Interviewer: The target is PRTRC system protein C from Marinobacterium, possibly a single domain of it: MNRIFAIGTLTEIPDPAPLGSLQDAYELLAQRFPQIRHSAVFESDAVAVDESTVRYTIPLPVMKTNG

The starting nanobody, numbered sequentially like the target, is: QVQLQESGGGLVQPGGSLRLSCAASGDTSKDILYGWYRQSPGKQRELVATILTEDAAYHVYSVKGRFTISRENAKNAWYLQMNSLKPEDTGVYYCHAVDSSLRQSWGQGTQVTVSS

Folding the sequences together gives this model.
């Protein structure tokens, strides 16, 4: 099964570590997307999007809104 | 903020090939995700492919094996190589960039028409 990730409105982010663990992928994504640094993702969060692909949604933490 | 311009669209017969290019102007040093989307008349804009800045890429199922997203190491351009084109690939293709603050930039679109 291939992994893709969702962060906010971006729902098809490629897996940066296809040979690694889910945690490996998350850590690489957090380097690029600092908004998820204090979030989490688990194998049980997988949602099938087609016959060969699952999506993991990485929640954005609660943040203050500044104008 | 970057400004994006597509090129490479046109009219092609089924089975043909096109290569779309997206040129970015402005500061691309914060960009983290690039993509290509398409829109047929009367439909919503849909994703075609995305690429992270370290060469991880995703292609939607309908184009997998036929289309390839890529980026140039200079960081100011990315491409969509489209092979084995079908009439259902007809639409306006938009390039897309996302920066580290999750700001999105869009091109103006280039028409791709696959017709005999």
């Amino acid at each position: 099964m291939n992994r893709i990730f969702a962060i906010g409105t971006l729902t098809e982010i490629p897996d940066p570590a296809p040979l690694g663990s889910l945690q490996d992928a998350y850590e690489l994504l957090a380097q690029r997307f600092p908004q998820i640094r204090h979030s989490a993702v688990f194998e049980s969060d997988a949602v099938a999007v087609d016959e060969s692909t699952v999506r993991y949604t990485i929640p954005l933490p609660v943040m203050k809104t500044n104008g | 903020q970057v400004q994006l311009q597509e090129s490479g669209g046109g009219l092609v017969q089924p089975g043909g090939s096109l290569r779309l290019s997206c040129a970015a102007s402005g500061d691309t040093s914060k960009d983290i995700l690039y993509g290509w989307y398409r829109q047929s008349p009367g439909k919503q804009r849909e994703l075609v492919a995305t690429i992270l800045t370290e060469d991880a890429a995703y292609h939607v199922y309908s184009v997998k094996g036929r289309f390839t997203i890529s980026r140039e190491n200079a960081k100011n351009a990315w491409y969509l190589q489209m092979n084995s084109l079908k009439p259902e690939d007809t639409g306006v293709y938009y390039c897309h960039a996302v920066d580290s603050s999750l700001r999105q930039s869009w091109g103006q679109g280039t028409q791709v028409t696959v017709s005999s």

Designer: All structures and outcomes here are computed predictions, not experimental measurements.

Interviewer: In the binder's CDR3, Gln104 hydrogen-bonds to the target's Thr9. What does Gln104Glu do?

Designer: The modelled interface improves, and this becomes the working design. Glu104 keeps the bond and also packs against the target's Leu10, while the binder's Leu102 gains contact with target Leu60. A carboxylate may make a better acceptor for the threonine hydroxyl.

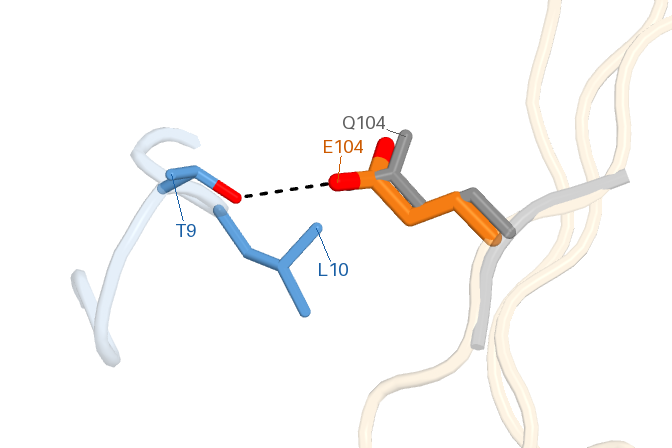
Gln104Glu beside target Thr9 and Leu10, with the old side chain gray, the new one orange and target residues blue. Each close-up shows one of several predicted models, with close polar atoms joined by dashes; the text goes by what most predictions agree on, which may be fewer bonds.

Interviewer: How about Glu54Asp + Tyr58Leu + Leu102Tyr? In CDR2, Glu54 forms a salt bridge with target Arg32, and Tyr58 rests on target Ile4, Glu12 and Pro14. Leu102 contacts the target's Phe33, Gln35 and Leu60.

Designer: That variant scores far below the working design and is dropped. It has no reliable predicted pose, so there are no new contacts to read, and no single change can be blamed.

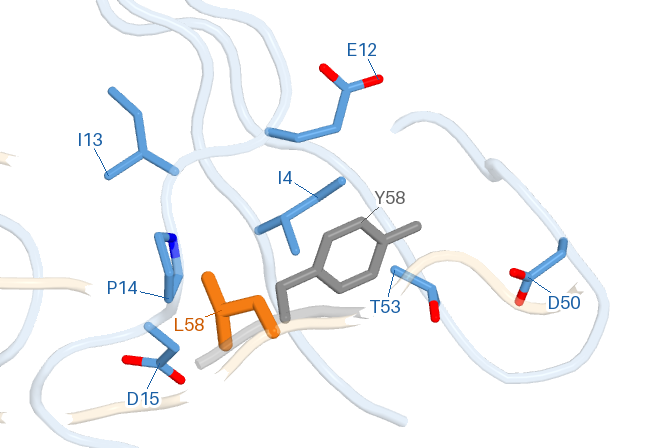
Tyr58Leu, laid onto the earlier design's pose, near target Ile4, Glu12 and Pro14.

Interviewer: The binder's Ile32, in CDR1, lies against the target's Arg32 and Phe33. What happens with Ile32Val?

Designer: It is predicted to be beneficial and is carried forward. Valine touches the same residues, so the contacts don't explain the gain. Perhaps a branched side chain one carbon smaller fits more comfortably.

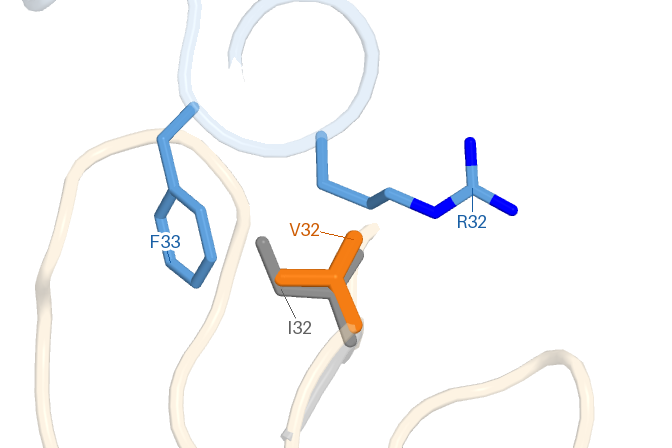
Ile32Val with target Arg32 and Phe33.

Interviewer: Take Ile51Val + Ser100Trp + Ser101Asp. Ile51 in CDR2 grazes target Pro14. In CDR3, Ser100 makes a backbone hydrogen bond to target Gln35, which Ser101 only brushes.

Designer: The modelled interface deteriorates, so none is kept. Trp100 retains the backbone bond and adds packing on target Pro34, while Val51 and Asp101 stay marginal. Leu102 loses a contact it has in the working design, with target Ile7. The loop may shift, but I can't say which change is responsible.

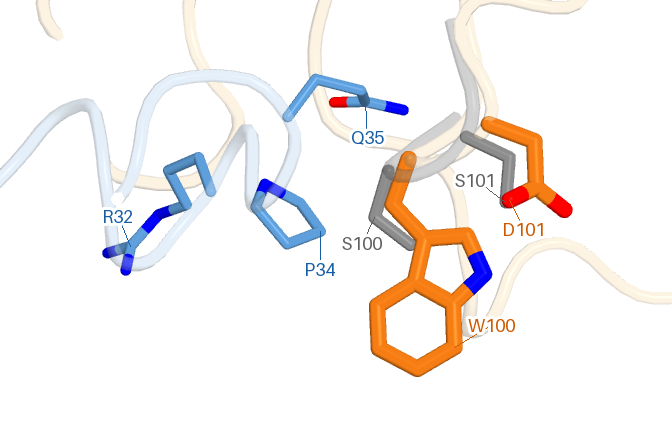
Ser100Trp and Ser101Asp near target Arg32, Pro34 and Gln35.

Interviewer: Leu52 in CDR2 sits on the target's Ile13, Pro14 and Pro16. How does Leu52Ala fare?

Designer: It is predicted to impair binding, and leucine stays. Alanine only skims target Pro14 and Arg32. The binder's Leu33 now packs on Pro14, but that apparently cannot replace leucine's cover of this nonpolar, proline-rich loop.

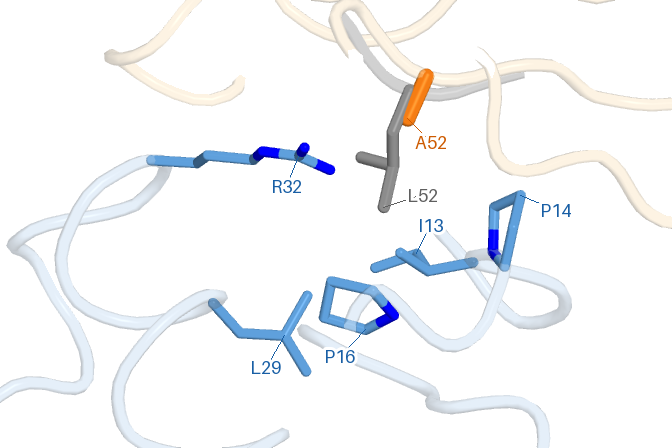
Leu52Ala with target Ile13, Pro14, Pro16 and Arg32.

Interviewer: Leu102 nestles among target Ile7, Phe33, Gln35 and Leu60. What about Leu102Trp?

Designer: The prediction is that it is very harmful, so it is discarded. Tryptophan hydrogen-bonds to the backbone of target Ile7 and packs on Ile7, Leu10, Phe33 and Gln35, and the binder's Leu52 reaches Phe33. But the Leu60 contact goes, along with Glu54's salt bridge and Glu104's bond to Thr9. The large ring probably fits only by displacing the binder.

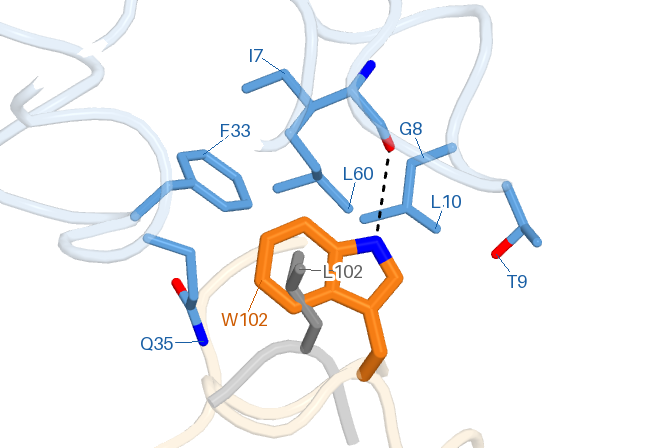
Leu102Trp among target Ile7, Leu10, Phe33, Gln35 and Leu60.

Interviewer: Glu54 touches target Pro16 as well as pairing with Arg32. What comes of Glu54Asn?

Designer: This scores above the working design and replaces it. Asn54 hydrogen-bonds to the backbone of Pro16 and packs against Arg32, though the salt bridge is gone and Leu102 slips off target Ile7. Unlike a carboxylate, the amide can donate a hydrogen bond to a backbone carbonyl, which may be worth more here than the charge.

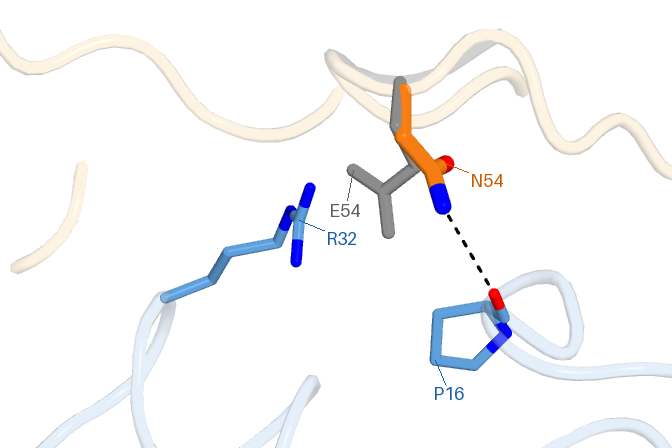
Glu54Asn with target Pro16 and Arg32.

Interviewer: The binder's Leu33, in CDR1, makes only glancing contact with target Leu10, Ile13, Pro14 and Phe33. Does Leu33Ala matter?

Designer: The modelled interface deteriorates sharply, and leucine is retained. Alanine has no consistent target contact, and the binder's Thr50 loses its hydrogen bond to the backbone of target Glu12. Leucine probably fills space between those nonpolar residues or supports the binder's loops, a role that its light contacts understate.

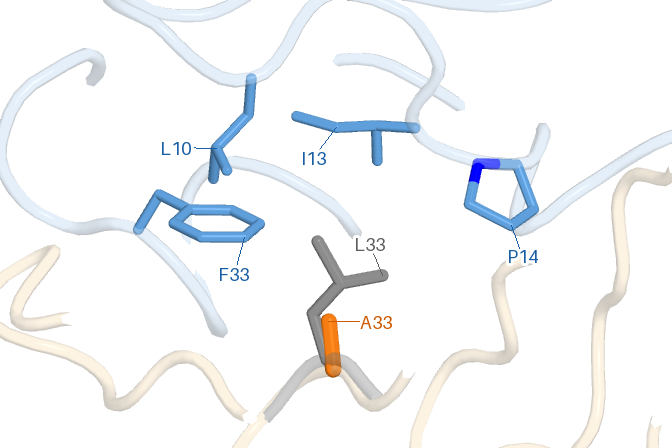
Leu33Ala with target Leu10, Ile13, Pro14 and Phe33.

Interviewer: Leu102 currently contacts target Phe33, Gln35 and Leu60. And Leu102Pro?

Designer: It is predicted to be deleterious and is not adopted. Of those contacts, proline keeps only Phe33, although the neighboring Ser101 gains a backbone hydrogen bond to Gln35. Proline is short and restricts the backbone. Taken with tryptophan, it suggests that this site suits leucine's intermediate size and flexibility.

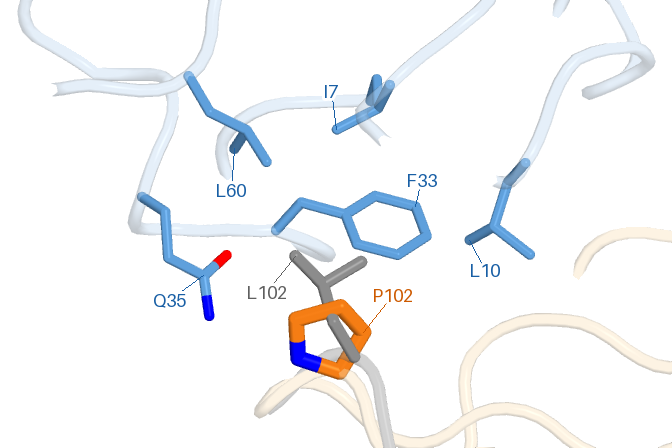
Leu102Pro with target Phe33, Gln35 and Leu60.

Interviewer: Ser101 itself just brushes target Gln35. What is the effect of Ser101Ala?

Designer: It comes out neutral in the prediction, so the working design keeps serine. Alanine is equally peripheral, and Leu102 regains target Ile7 with no evident benefit. The serine hydroxyl seems to contribute little.

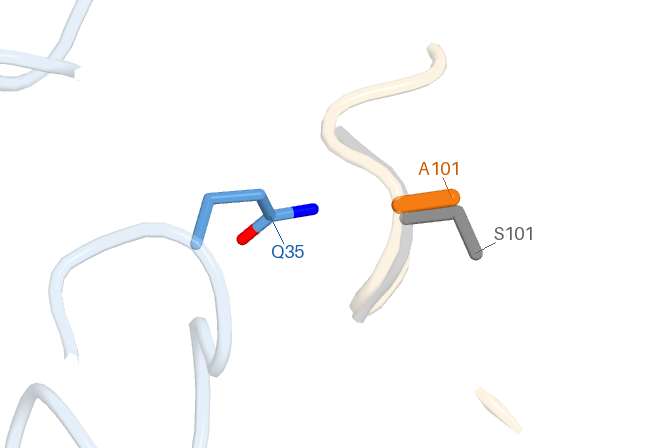
Ser101Ala beside target Gln35.

Interviewer: Consider Thr53Asp + Tyr58Arg + Ser100Thr. The binder's Thr53, in CDR2, hydrogen-bonds to target Arg32. Tyr58 lies on target Ile4, Glu12 and Pro14, and Ser100 has its backbone bond to Gln35.

Designer: Together they are predicted to improve binding, and all three enter the working design. Asp53 packs on Arg32 and forms a salt bridge with it. Arg58 keeps tyrosine's packing and adds a salt bridge to Glu12. Thr100 preserves the backbone bond, and Leu102 touches Ile7 again. Meanwhile, Thr50 loses its bond to Glu12 and Asn54 its packing on Arg32. Charge pairing is a plausible reason, but this variant cannot apportion the credit.

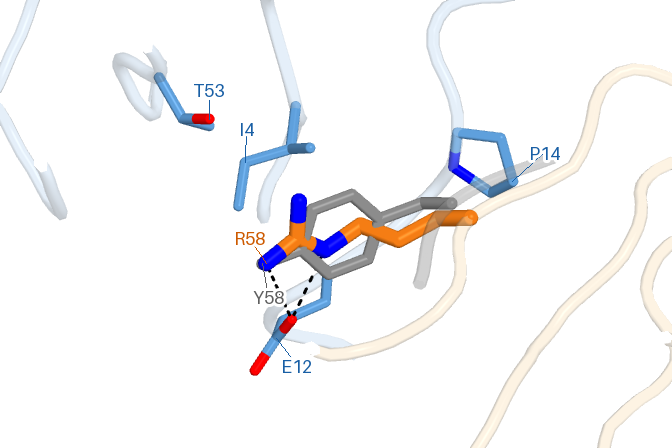
Tyr58Arg with the target's Ile4, Glu12, Pro14 and Thr53.

Interviewer: So Arg58 packs on Ile4, Glu12 and Pro14 and pairs with Glu12. Where does Arg58Leu land?

Designer: It scores about level with the working design, which keeps arginine. Leucine packs on the same residues without the salt bridge, and Leu52 loses target Ile13. I infer that the charge at position 58 is dispensable when the packing is maintained.

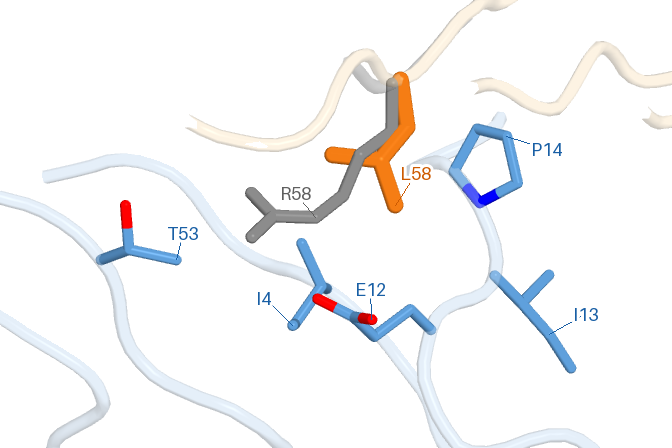
Arg58Leu with target Ile4, Glu12, Ile13 and Pro14.

Interviewer: Asp53 lies against target Arg32 and forms a salt bridge with it. What does Asp53Ala do?

Designer: The variant scores far below the working design and is set aside. No dependable pose emerges, so I can't describe its contacts. Since alanine removes the carboxylate, the pairing with Arg32 may help fix the binder's position.

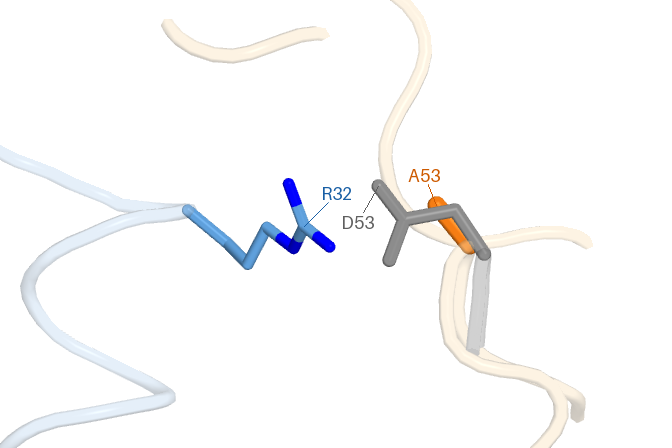
Asp53Ala with target Arg32.

Interviewer: How does Thr50Ser + Leu52Tyr + Ser101Ala turn out? Thr50 in CDR2 rests on target Pro14, Leu52 covers Ile13, Pro14 and Pro16, and Ser101 grazes Gln35.

Designer: The combination is predicted to be strongly deleterious and goes no further. Ser50 and Ala101 keep similar contacts. Tyr52 hydrogen-bonds to Pro14's backbone and packs on Pro14, Pro16 and Arg32, but leaves Ile13. The binder's Leu33 and Val98 gain packing on target Pro14 and Phe33, respectively. However, Asp53 loses its packing on Arg32, Asn54 its bond to Pro16, and Arg58 its packing on Glu12. Ser101Ala alone was neutral earlier, so I suspect that tyrosine crowds CDR2, though Thr50Ser could contribute.

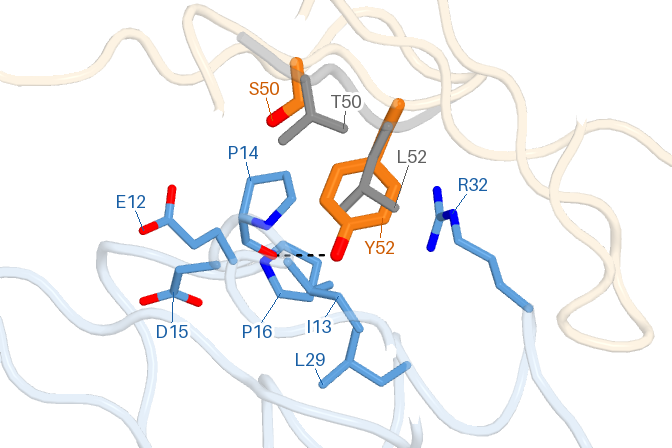
Leu52Tyr and Thr50Ser near target Glu12, Ile13, Pro14, Pro16 and Arg32.

Interviewer: Asp53Thr puts the original residue back where aspartate pairs with target Arg32. What happens?

Designer: It is predicted to impair binding severely, so aspartate stays. Threonine now hardly reaches Arg32 and does not recover its former hydrogen bond. Along with alanine, this points to the negative charge as important in the working design. Threonine served in earlier designs, so its cost probably depends on the changes made alongside Thr53Asp.

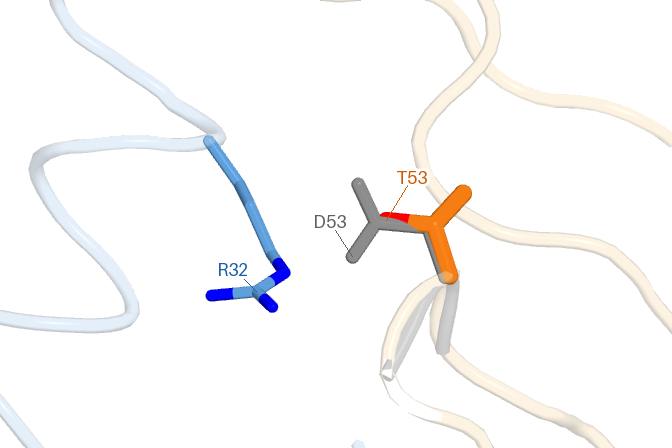
Asp53Thr with target Arg32.

Interviewer: Thr100 bonds to target Gln35 through its backbone. What about Thr100Phe?

Designer: The change is predicted to be harmless but no help, and threonine remains. Phenylalanine keeps the bond, as serine and tryptophan did. A main-chain interaction presumably leaves considerable freedom in the side chain.

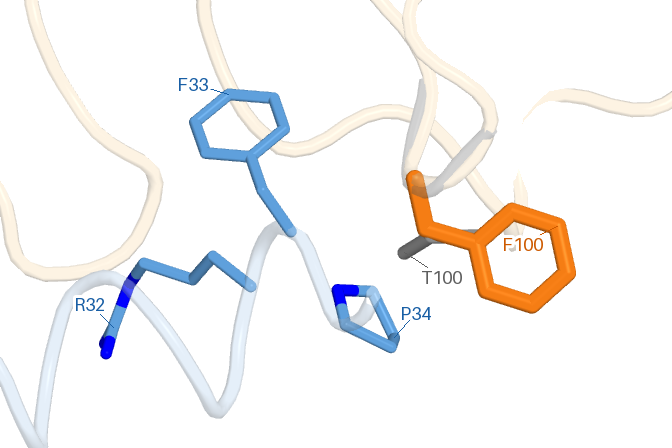
Thr100Phe near target Arg32, Phe33 and Pro34.

Interviewer: Which design comes out best overall?

Designer: The one carrying Ile32Val + Thr53Asp + Glu54Asn + Tyr58Arg + Ser100Thr + Gln104Glu. It scores far above the start, with a confidently predicted interface. Its sequence is: QVQLQESGGGLVQPGGSLRLSCAASGDTSKDVLYGWYRQSPGKQRELVATILDNDAARHVYSVKGRFTISRENAKNAWYLQMNSLKPEDTGVYYCHAVDTSLRESWGQGTQVTVSS

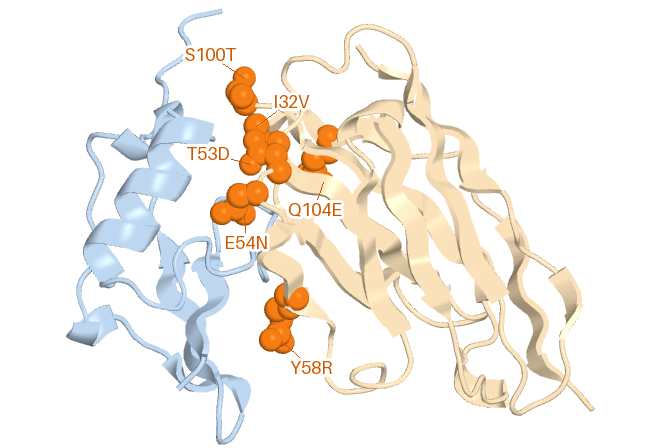
The whole final complex, with the target pale blue, the binder pale orange and side chains that differ from the start as orange spheres.

Interviewer: What does this target want from a binder?

Designer: The predictions favor an acidic residue at binder position 53 facing target Arg32, with asparagine at 54 bonding to the backbone of target Pro16. They also favor aliphatic side chains of moderate size: Leu52 on the target's Ile13, Pro14 and Pro16, Leu102 among its Ile7, Phe33, Gln35 and Leu60, and Val32 against its Arg32 and Phe33. The binder's Leu33 matters despite its light contacts, and glutamate at 104 suits target Thr9.

The binder's Leu47, Thr50 and Val98 add packing on target Glu12, Pro14 and Leu10, respectively, though none is varied alone. There is more latitude at 58, where arginine or leucine covers target Ile4, Glu12 and Pro14, at 100, which bonds through its backbone, and at 101, which accepts serine or alanine.

The predictions argue against removing the charge at 53, shrinking Leu33 or Leu52 to alanine, and placing tryptophan or proline at 102. Aromatic rings at 52 and 102 deserve caution generally, since the contacts they add can come with losses elsewhere in the modelled interface.